Designing a minibinder against an HxlR-type helix-turn-helix protein

The target is an HTH hxlR-type domain-containing protein from Bacteroidota: MKNAKQFRSTCPLARGLDILGDKWTLLILRDIHAFGKTTYKELSQMPEKIATNTLADRLEKLTSIGLLTKTRSTKNKLVFHYHCTEKAEDLVPMIESFSKWSLKYLCEESEHADFEQVMEPVNQH

The starting design is a 66-residue minibinder: SQEEIKEKAEELEERAKELRGRAREGALARGFSEDEAKYKADHFFYFLMFLIILFIMDLEKALAQQ

In silico complex, binder last:
Amino acid sequence: MKNAKQFRSTCPLARGLDILGDKWTLLILRDIHAFGKTTYKELSQMPEKIATNTLADRLEKLTSIGLLTKTRSTKNKLVFHYHCTEKAEDLVPMIESFSKWSLKYLCEESEHADFEQVMEPVNQH
Amino acid sequence: SQEEIKEKAEELEERAKELRGRAREGALARGFSEDEAKYKADHFFYFLMFLIILFIMDLEKALAQQ
């Protein structure tokens, strides 16, 4: 990481939490990685309704620590595009596992059953 | 094949859209307002799509390693 002085300890789990342990970082990564969002405007429209200054601060943080790249749009000089780096992409398996755990234990039983129904094979011929 | 993965993605998306509609109708039947029913259905749909997209990306990754 570019700024090791911000870590509270040498424990790798604790360091991960220092980077990822807020309400918004993993949701931002979700929307960029899975939904292909690249702009501030697109990210501001997430269903969890992130505040404008919070989103701006998080995008700056994630760029500075190397989880996102930030490039200026060639079509509109006032727009930037954010993309996940390889470092951020390596978090995706953990985000997926965490989301499935949350679906199983923190969501309605019907919602868990509905997901399993969606993922069932339809045609096995 | 890439065609099979695309067909699977479309199938899963259509199933998720159907479940969104049923969830909204169910919430309305239970007495939630139109706004609450839409909110509940849309948020569940967003989550379903997130996991579906990750699943499809994993299939594409596996295909690329052949």

The site is mostly helical. The binder's second helix lies across target Arg30 to Phe35 and Ile95 to Leu103, and both binder helices meet the target stretch from Asp114 to Met119. Every structure and every shift in binding described here is computed rather than measured. Each round alters the working design, the best one so far.

Q: If the binder carried Phe50→Gln, would its predicted binding get stronger?

A: No, it would weaken. Phe50 rests against target Arg30, Ala34, Phe35 and Ile95. The variant cannot be placed reliably, perhaps because a polar amide suits this largely oily patch poorly.

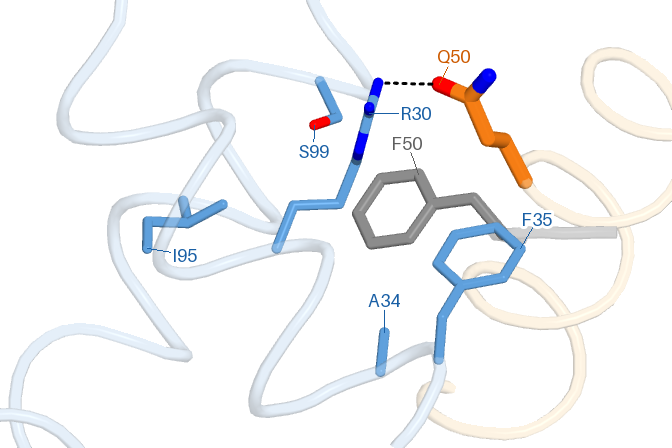
Phe50→Gln, with the old side chain gray, the new one orange, and target Arg30, Ala34, Phe35, Ile95 and Ser99 blue. The close-ups each come from a single predicted structure, whose polar contacts are dashed; the discussion ignores those that don't recur across predictions.

Q: Does Tyr46→Ala + Leu48→Ile gain or lose predicted affinity?

A: It loses affinity, and its placement is uncertain. Tyr46 touches target Arg30, Phe35 and Pro47 and hydrogen-bonds to Asp31 and Lys37, while Leu48 meets target Phe115. Alanine cannot replace that ring and hydroxyl, though either change could be responsible.

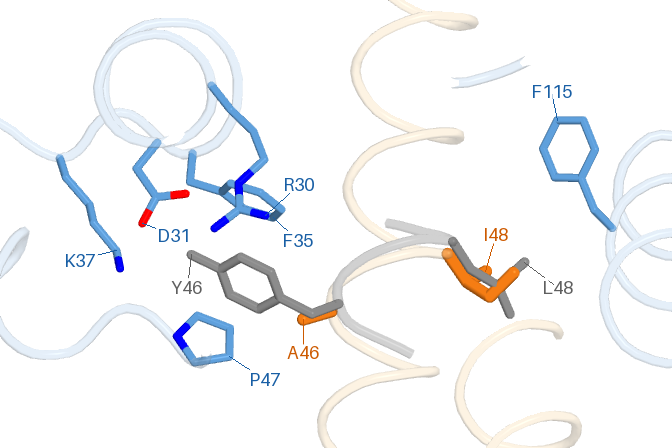
Tyr46→Ala + Leu48→Ile, laid onto the earlier pose, with target Arg30, Asp31, Phe35, Lys37, Pro47 and Phe115.

Q: Should I expect Ala16→Leu + Leu54→Glu to leave binding intact?

A: No, predicted binding is far worse, with no dependable pose. Ala16 has no steady target contact, while Leu54 lies against target Glu96. Glutamate might repel that acid, or the larger leucine might disturb the binder's fold.

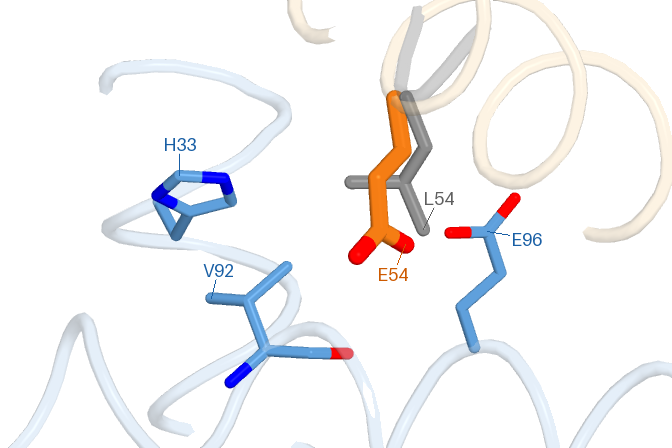
Leu54→Glu, laid onto the earlier pose, with target His33, Val92 and Glu96.

Q: Is modelled binding diminished by Gly26→Arg?

A: No, it is enhanced. Glycine, on the first helix, makes no lasting contact, whereas arginine forms a salt bridge with target Asp114, a likely source of the gain. Binder Leu54 also picks up target Val92. Arg26 joins the working design.

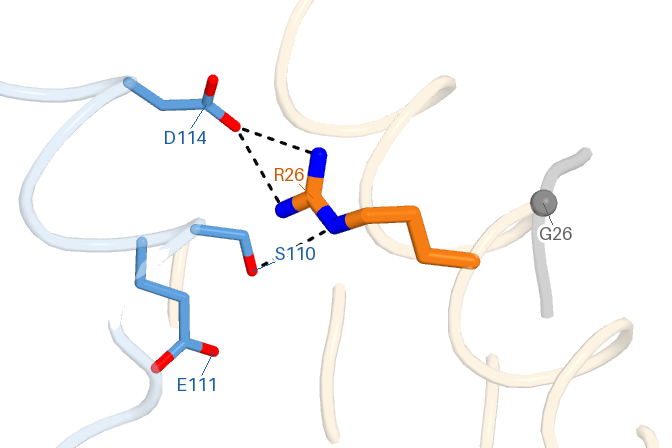
Gly26→Arg with target Ser110, Glu111 and Asp114.

Q: Would Leu12→Phe strengthen predicted binding?

A: No, it would weaken greatly. Leu12, on the first helix, sits against target Val118. The variant finds no clear pose, suggesting that a rigid ring fits badly here.

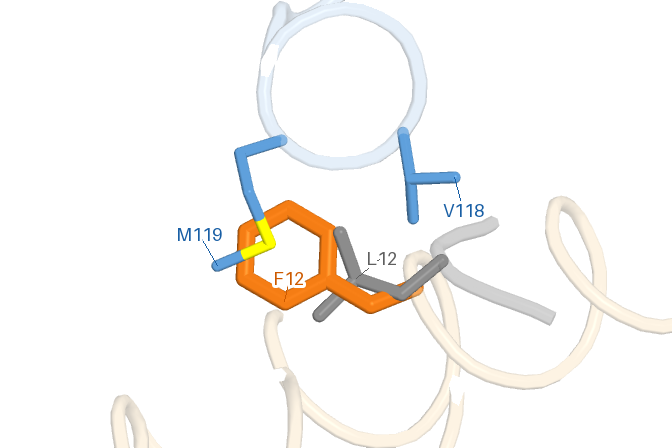
Leu12→Phe with target Val118 and Met119.

Q: Does Leu12→Met gain or lose computed affinity?

A: Neither; it stays about level. Flexible methionine keeps the contact with target Val118 and adds Met119. Meanwhile, binder Arg15 loses its hydrogen bond to that valine's backbone and binder Leu19 loses its contact with the valine, possibly offsetting any benefit. Leu12 stays.

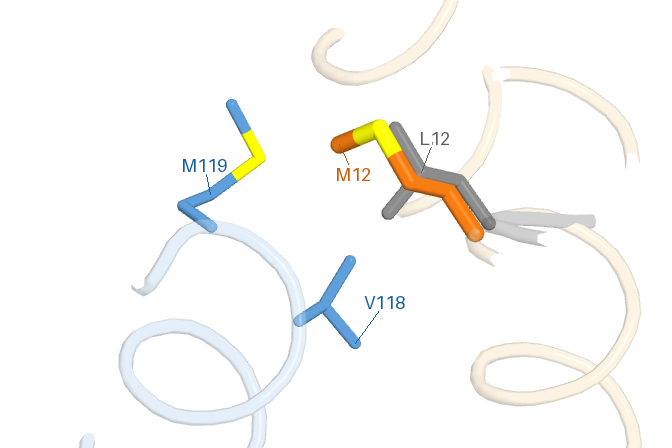
Leu12→Met with target Val118 and Met119.

Q: Should I expect His43→Ala + Phe50→Tyr to alter binding?

A: No, predicted binding is essentially intact. Alanine gives up histidine's hydrogen bond to the backbone of target Pro47. Tyrosine keeps most of the ring contacts, trading target Ile95 for a hydrogen bond to Ser99. Elsewhere, new contacts form, but salt bridges to target Asp114 and Glu108 disappear. Neither change is kept.

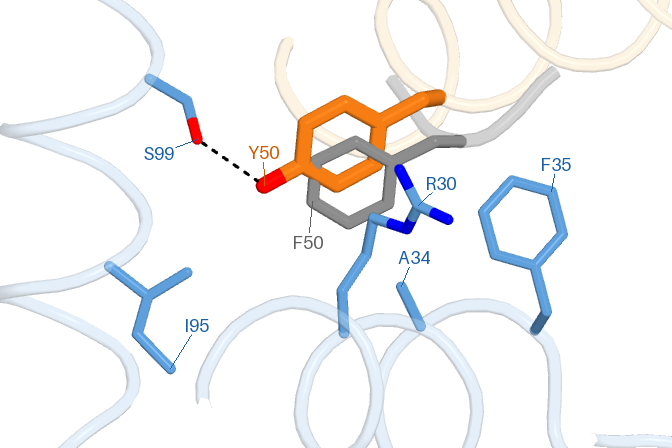
Phe50→Tyr with target Arg30, Ala34, Phe35, Ile95 and Ser99.

Q: Is predicted binding diminished by Arg30→Lys + His43→Gln in the binder?

A: No, it is about the same. Lysine preserves arginine's charge and its salt bridge with target Glu108. Glutamine only grazes target Pro47, again suggesting that histidine's hydrogen bond is dispensable. The working design stands.

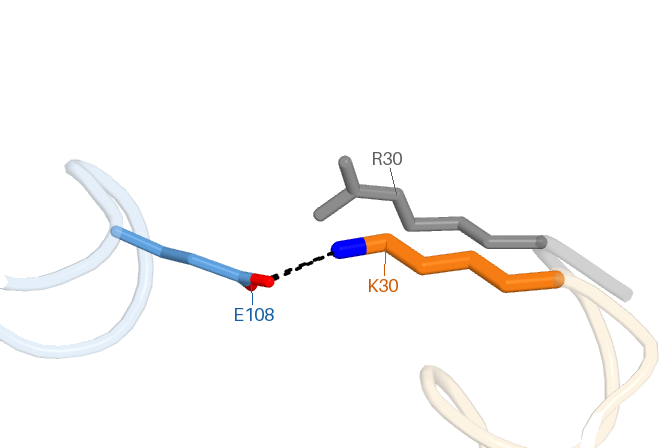
Binder Arg30→Lys with target Glu108.

Q: If the binder carried Leu51→Met + Met57→Arg, would modelled binding get stronger?

A: No, it would stay about the same. On the second helix, Met51 keeps leucine's contact with target Phe115 and adds Glu96 and Lys100. Arg57 exchanges packing against target His33 for hydrogen bonds to the backbone there and at Ala34. The extra contacts bring no clear benefit, and the pair is dropped.

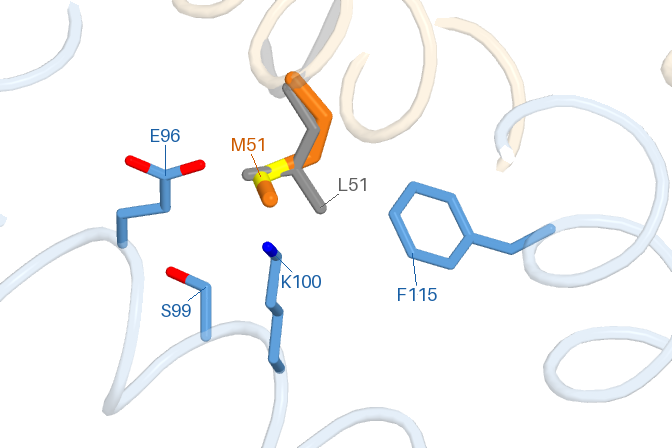
Leu51→Met with target Glu96, Ser99, Lys100 and Phe115.

Q: Does Phe47→Tyr gain or lose predicted affinity?

A: It loses a great deal. Phe47, on the second helix, nestles against target Ser99 and Leu103. The variant has no trustworthy placement; its added hydroxyl may lack room or a hydrogen-bond partner.

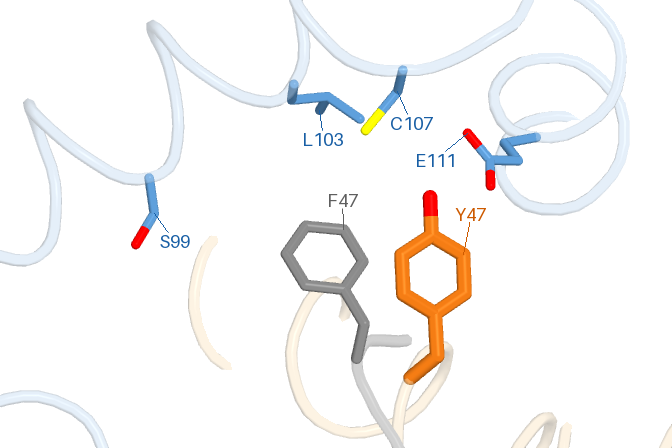
Phe47→Tyr with target Ser99, Leu103, Cys107 and Glu111.

Q: Should I expect Leu19→Arg + Asp58→Arg to leave binding intact?

A: Predicted binding changes for the better. Arg19 retains leucine's contacts with target Asp114 and Val118, adding a salt bridge to the former and a hydrogen bond to target Gln117. Asp58 sits near the like charge of target Glu96, while Arg58 forms a salt bridge with it. Either change could help, and both are kept.

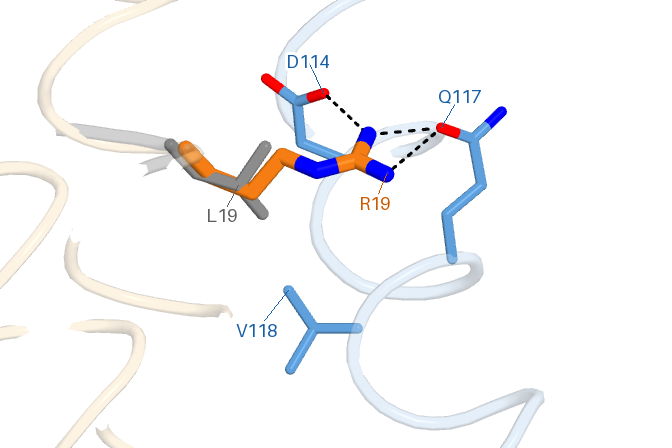
Leu19→Arg with target Asp114, Gln117 and Val118.

Q: Is computed binding diminished by Arg15→Val + Tyr46→Met?

A: Yes, severely, and no reliable pose emerges. Arg15 lies against target Val118, which a short valine may not reach. Methionine cannot reproduce tyrosine's hydrogen bonds to target Asp31 and Lys37. The two effects cannot be separated.

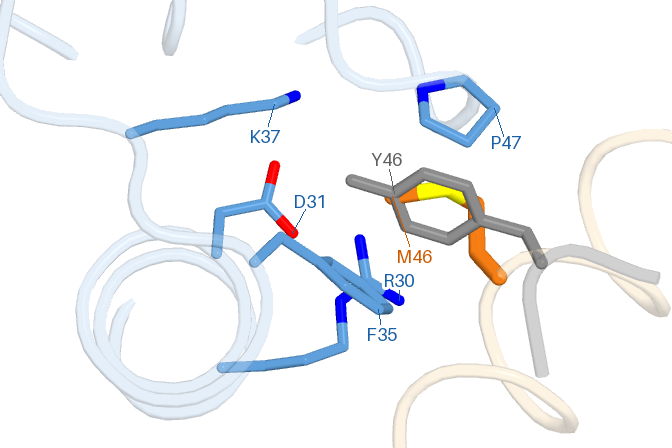
Tyr46→Met with target Arg30, Asp31, Phe35, Lys37 and Pro47.

Q: Would Arg19→Ala strengthen predicted binding?

A: Yes, it would. Alanine still touches target Asp114 but gives up the salt bridge and the contacts with Gln117 and Val118. Binder Leu12 also loses packing. Binder Arg22 now pairs with target Asp114, so the small residue may relieve crowding among arginines, though the contacts alone do not explain the gain. Ala19 is carried forward.

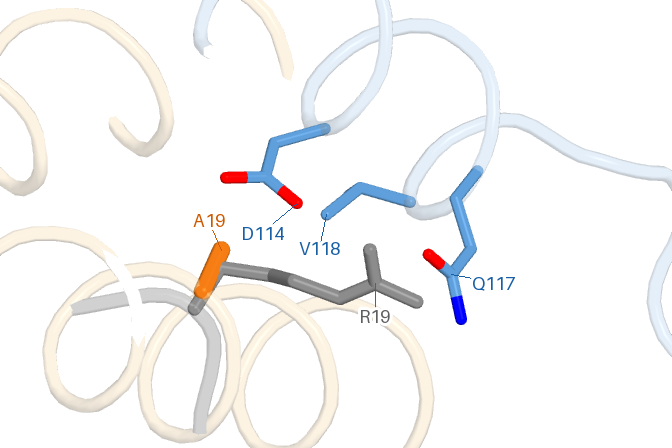
Arg19→Ala with target Asp114, Gln117 and Val118.

Q: Does Phe44→Arg gain or lose modelled affinity?

A: It loses heavily. Phe44, on the second helix, lies against target Glu111 and Asp114, and arginine forms salt bridges with both. The ring's packing may be worth more than those charge pairs. Binder Arg26 also loses a hydrogen bond to target Ser110, and binder Phe50 loses touch with target Ile95.

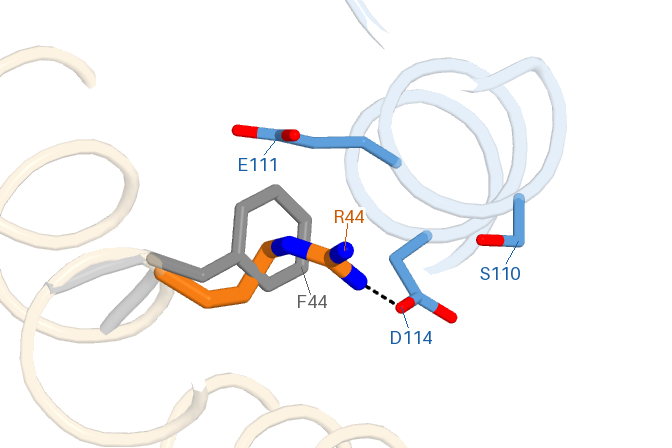
Phe44→Arg with target Ser110, Glu111 and Asp114.

Q: Should I expect Phe47→Thr + Leu54→His to alter binding?

A: Yes, predicted binding becomes far worse. Threonine loses the ring's contacts with target Ser99 and Leu103, while histidine keeps leucine's contacts with target Val92 and Glu96. The missing ring is a plausible cause, but this round does not isolate it.

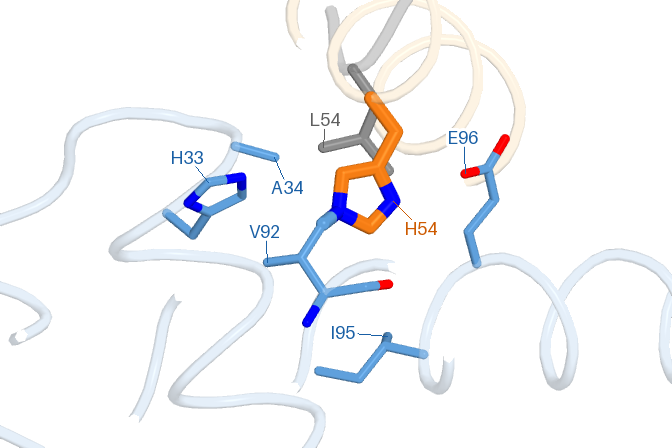
Leu54→His with target His33, Ala34, Val92, Ile95 and Glu96.

Q: Is predicted binding diminished by Leu12→Met + Leu51→Met?

A: No, it is enhanced. Leu12 by now only brushes the target, whereas Met12 settles against target Met119. Met51 again adds target Glu96 and Lys100 to its Phe115 contact. Both changes appear in earlier neutral rounds, so the benefit may depend on their pairing or the altered surroundings. Both are kept.

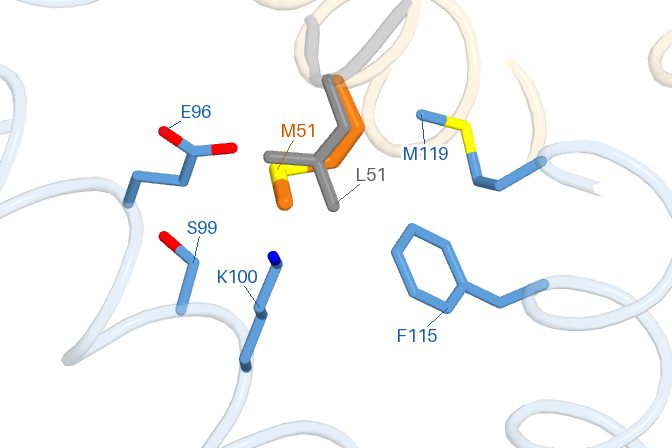
Leu51→Met with target Glu96, Ser99, Lys100, Phe115 and Met119.

Q: If the binder carried Met57→Tyr, would computed binding get stronger?

A: No, it would weaken. Tyrosine keeps methionine's contact with target His33 and adds a hydrogen bond to Glu89. However, binder Phe47 loses target Phe115, binder Met51 loses target Glu96, and binder Arg58 nears the like charge of target Lys100. These shifts may outweigh the new bond, and Met57 stays.

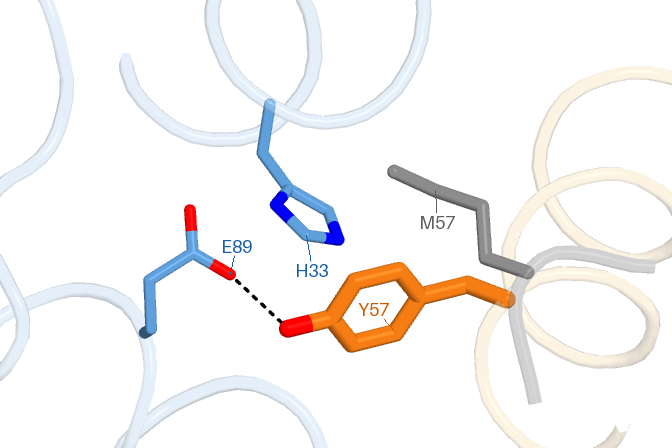
Met57→Tyr with target His33 and Glu89.

The best design overall carries Leu12→Met + Leu19→Ala + Gly26→Arg + Leu51→Met + Asp58→Arg. Its predicted binding is far better than the start's, and its interface is modelled with confidence: SQEEIKEKAEEMEERAKEARGRARERALARGFSEDEAKYKADHFFYFLMFMIILFIMRLEKALAQQ

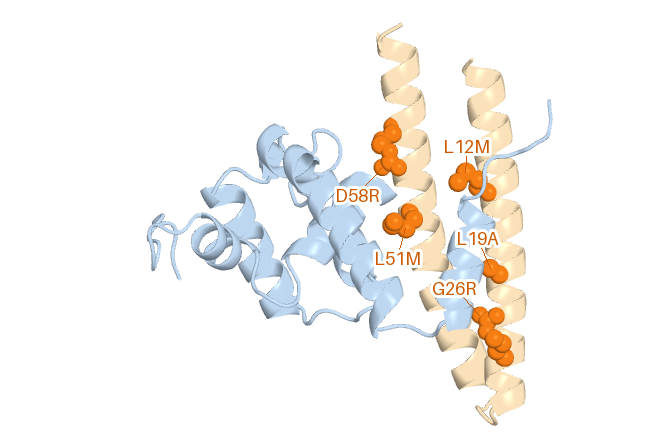
The final complex, with the target pale blue, the binder pale orange and side chains that differ from the start as orange spheres.

For this target, the predictions favor an aromatic core on the binder's second helix: Phe44 against target Glu111 and Asp114, Phe47 against target Ser99 and Leu103, and a ring at position 50 beside target Phe35. Binder Tyr46, bonded to target Asp31 and Lys37, also looks worth keeping, though it is only replaced in paired changes.

Around that core, they favor positive side chains facing the target's acids: binder Arg22 and Arg26 at Asp114, arginine or lysine at binder position 30 for Glu108, and binder Arg58 at Glu96, the last introduced only in a pair. In that setting, the binder does best with a small alanine at 19 and flexible methionines together at 12 and 51, while position 43 appears tolerant.

The predictions argue against phenylalanine at binder position 12, arginine at 44, tyrosine at 47 or 57, and glutamine at 50. Paired changes also caution against shrinking Arg15 or Phe47 and against polar replacements for Leu54. An added salt bridge or hydrogen bond is a poor trade when it costs the core its packing.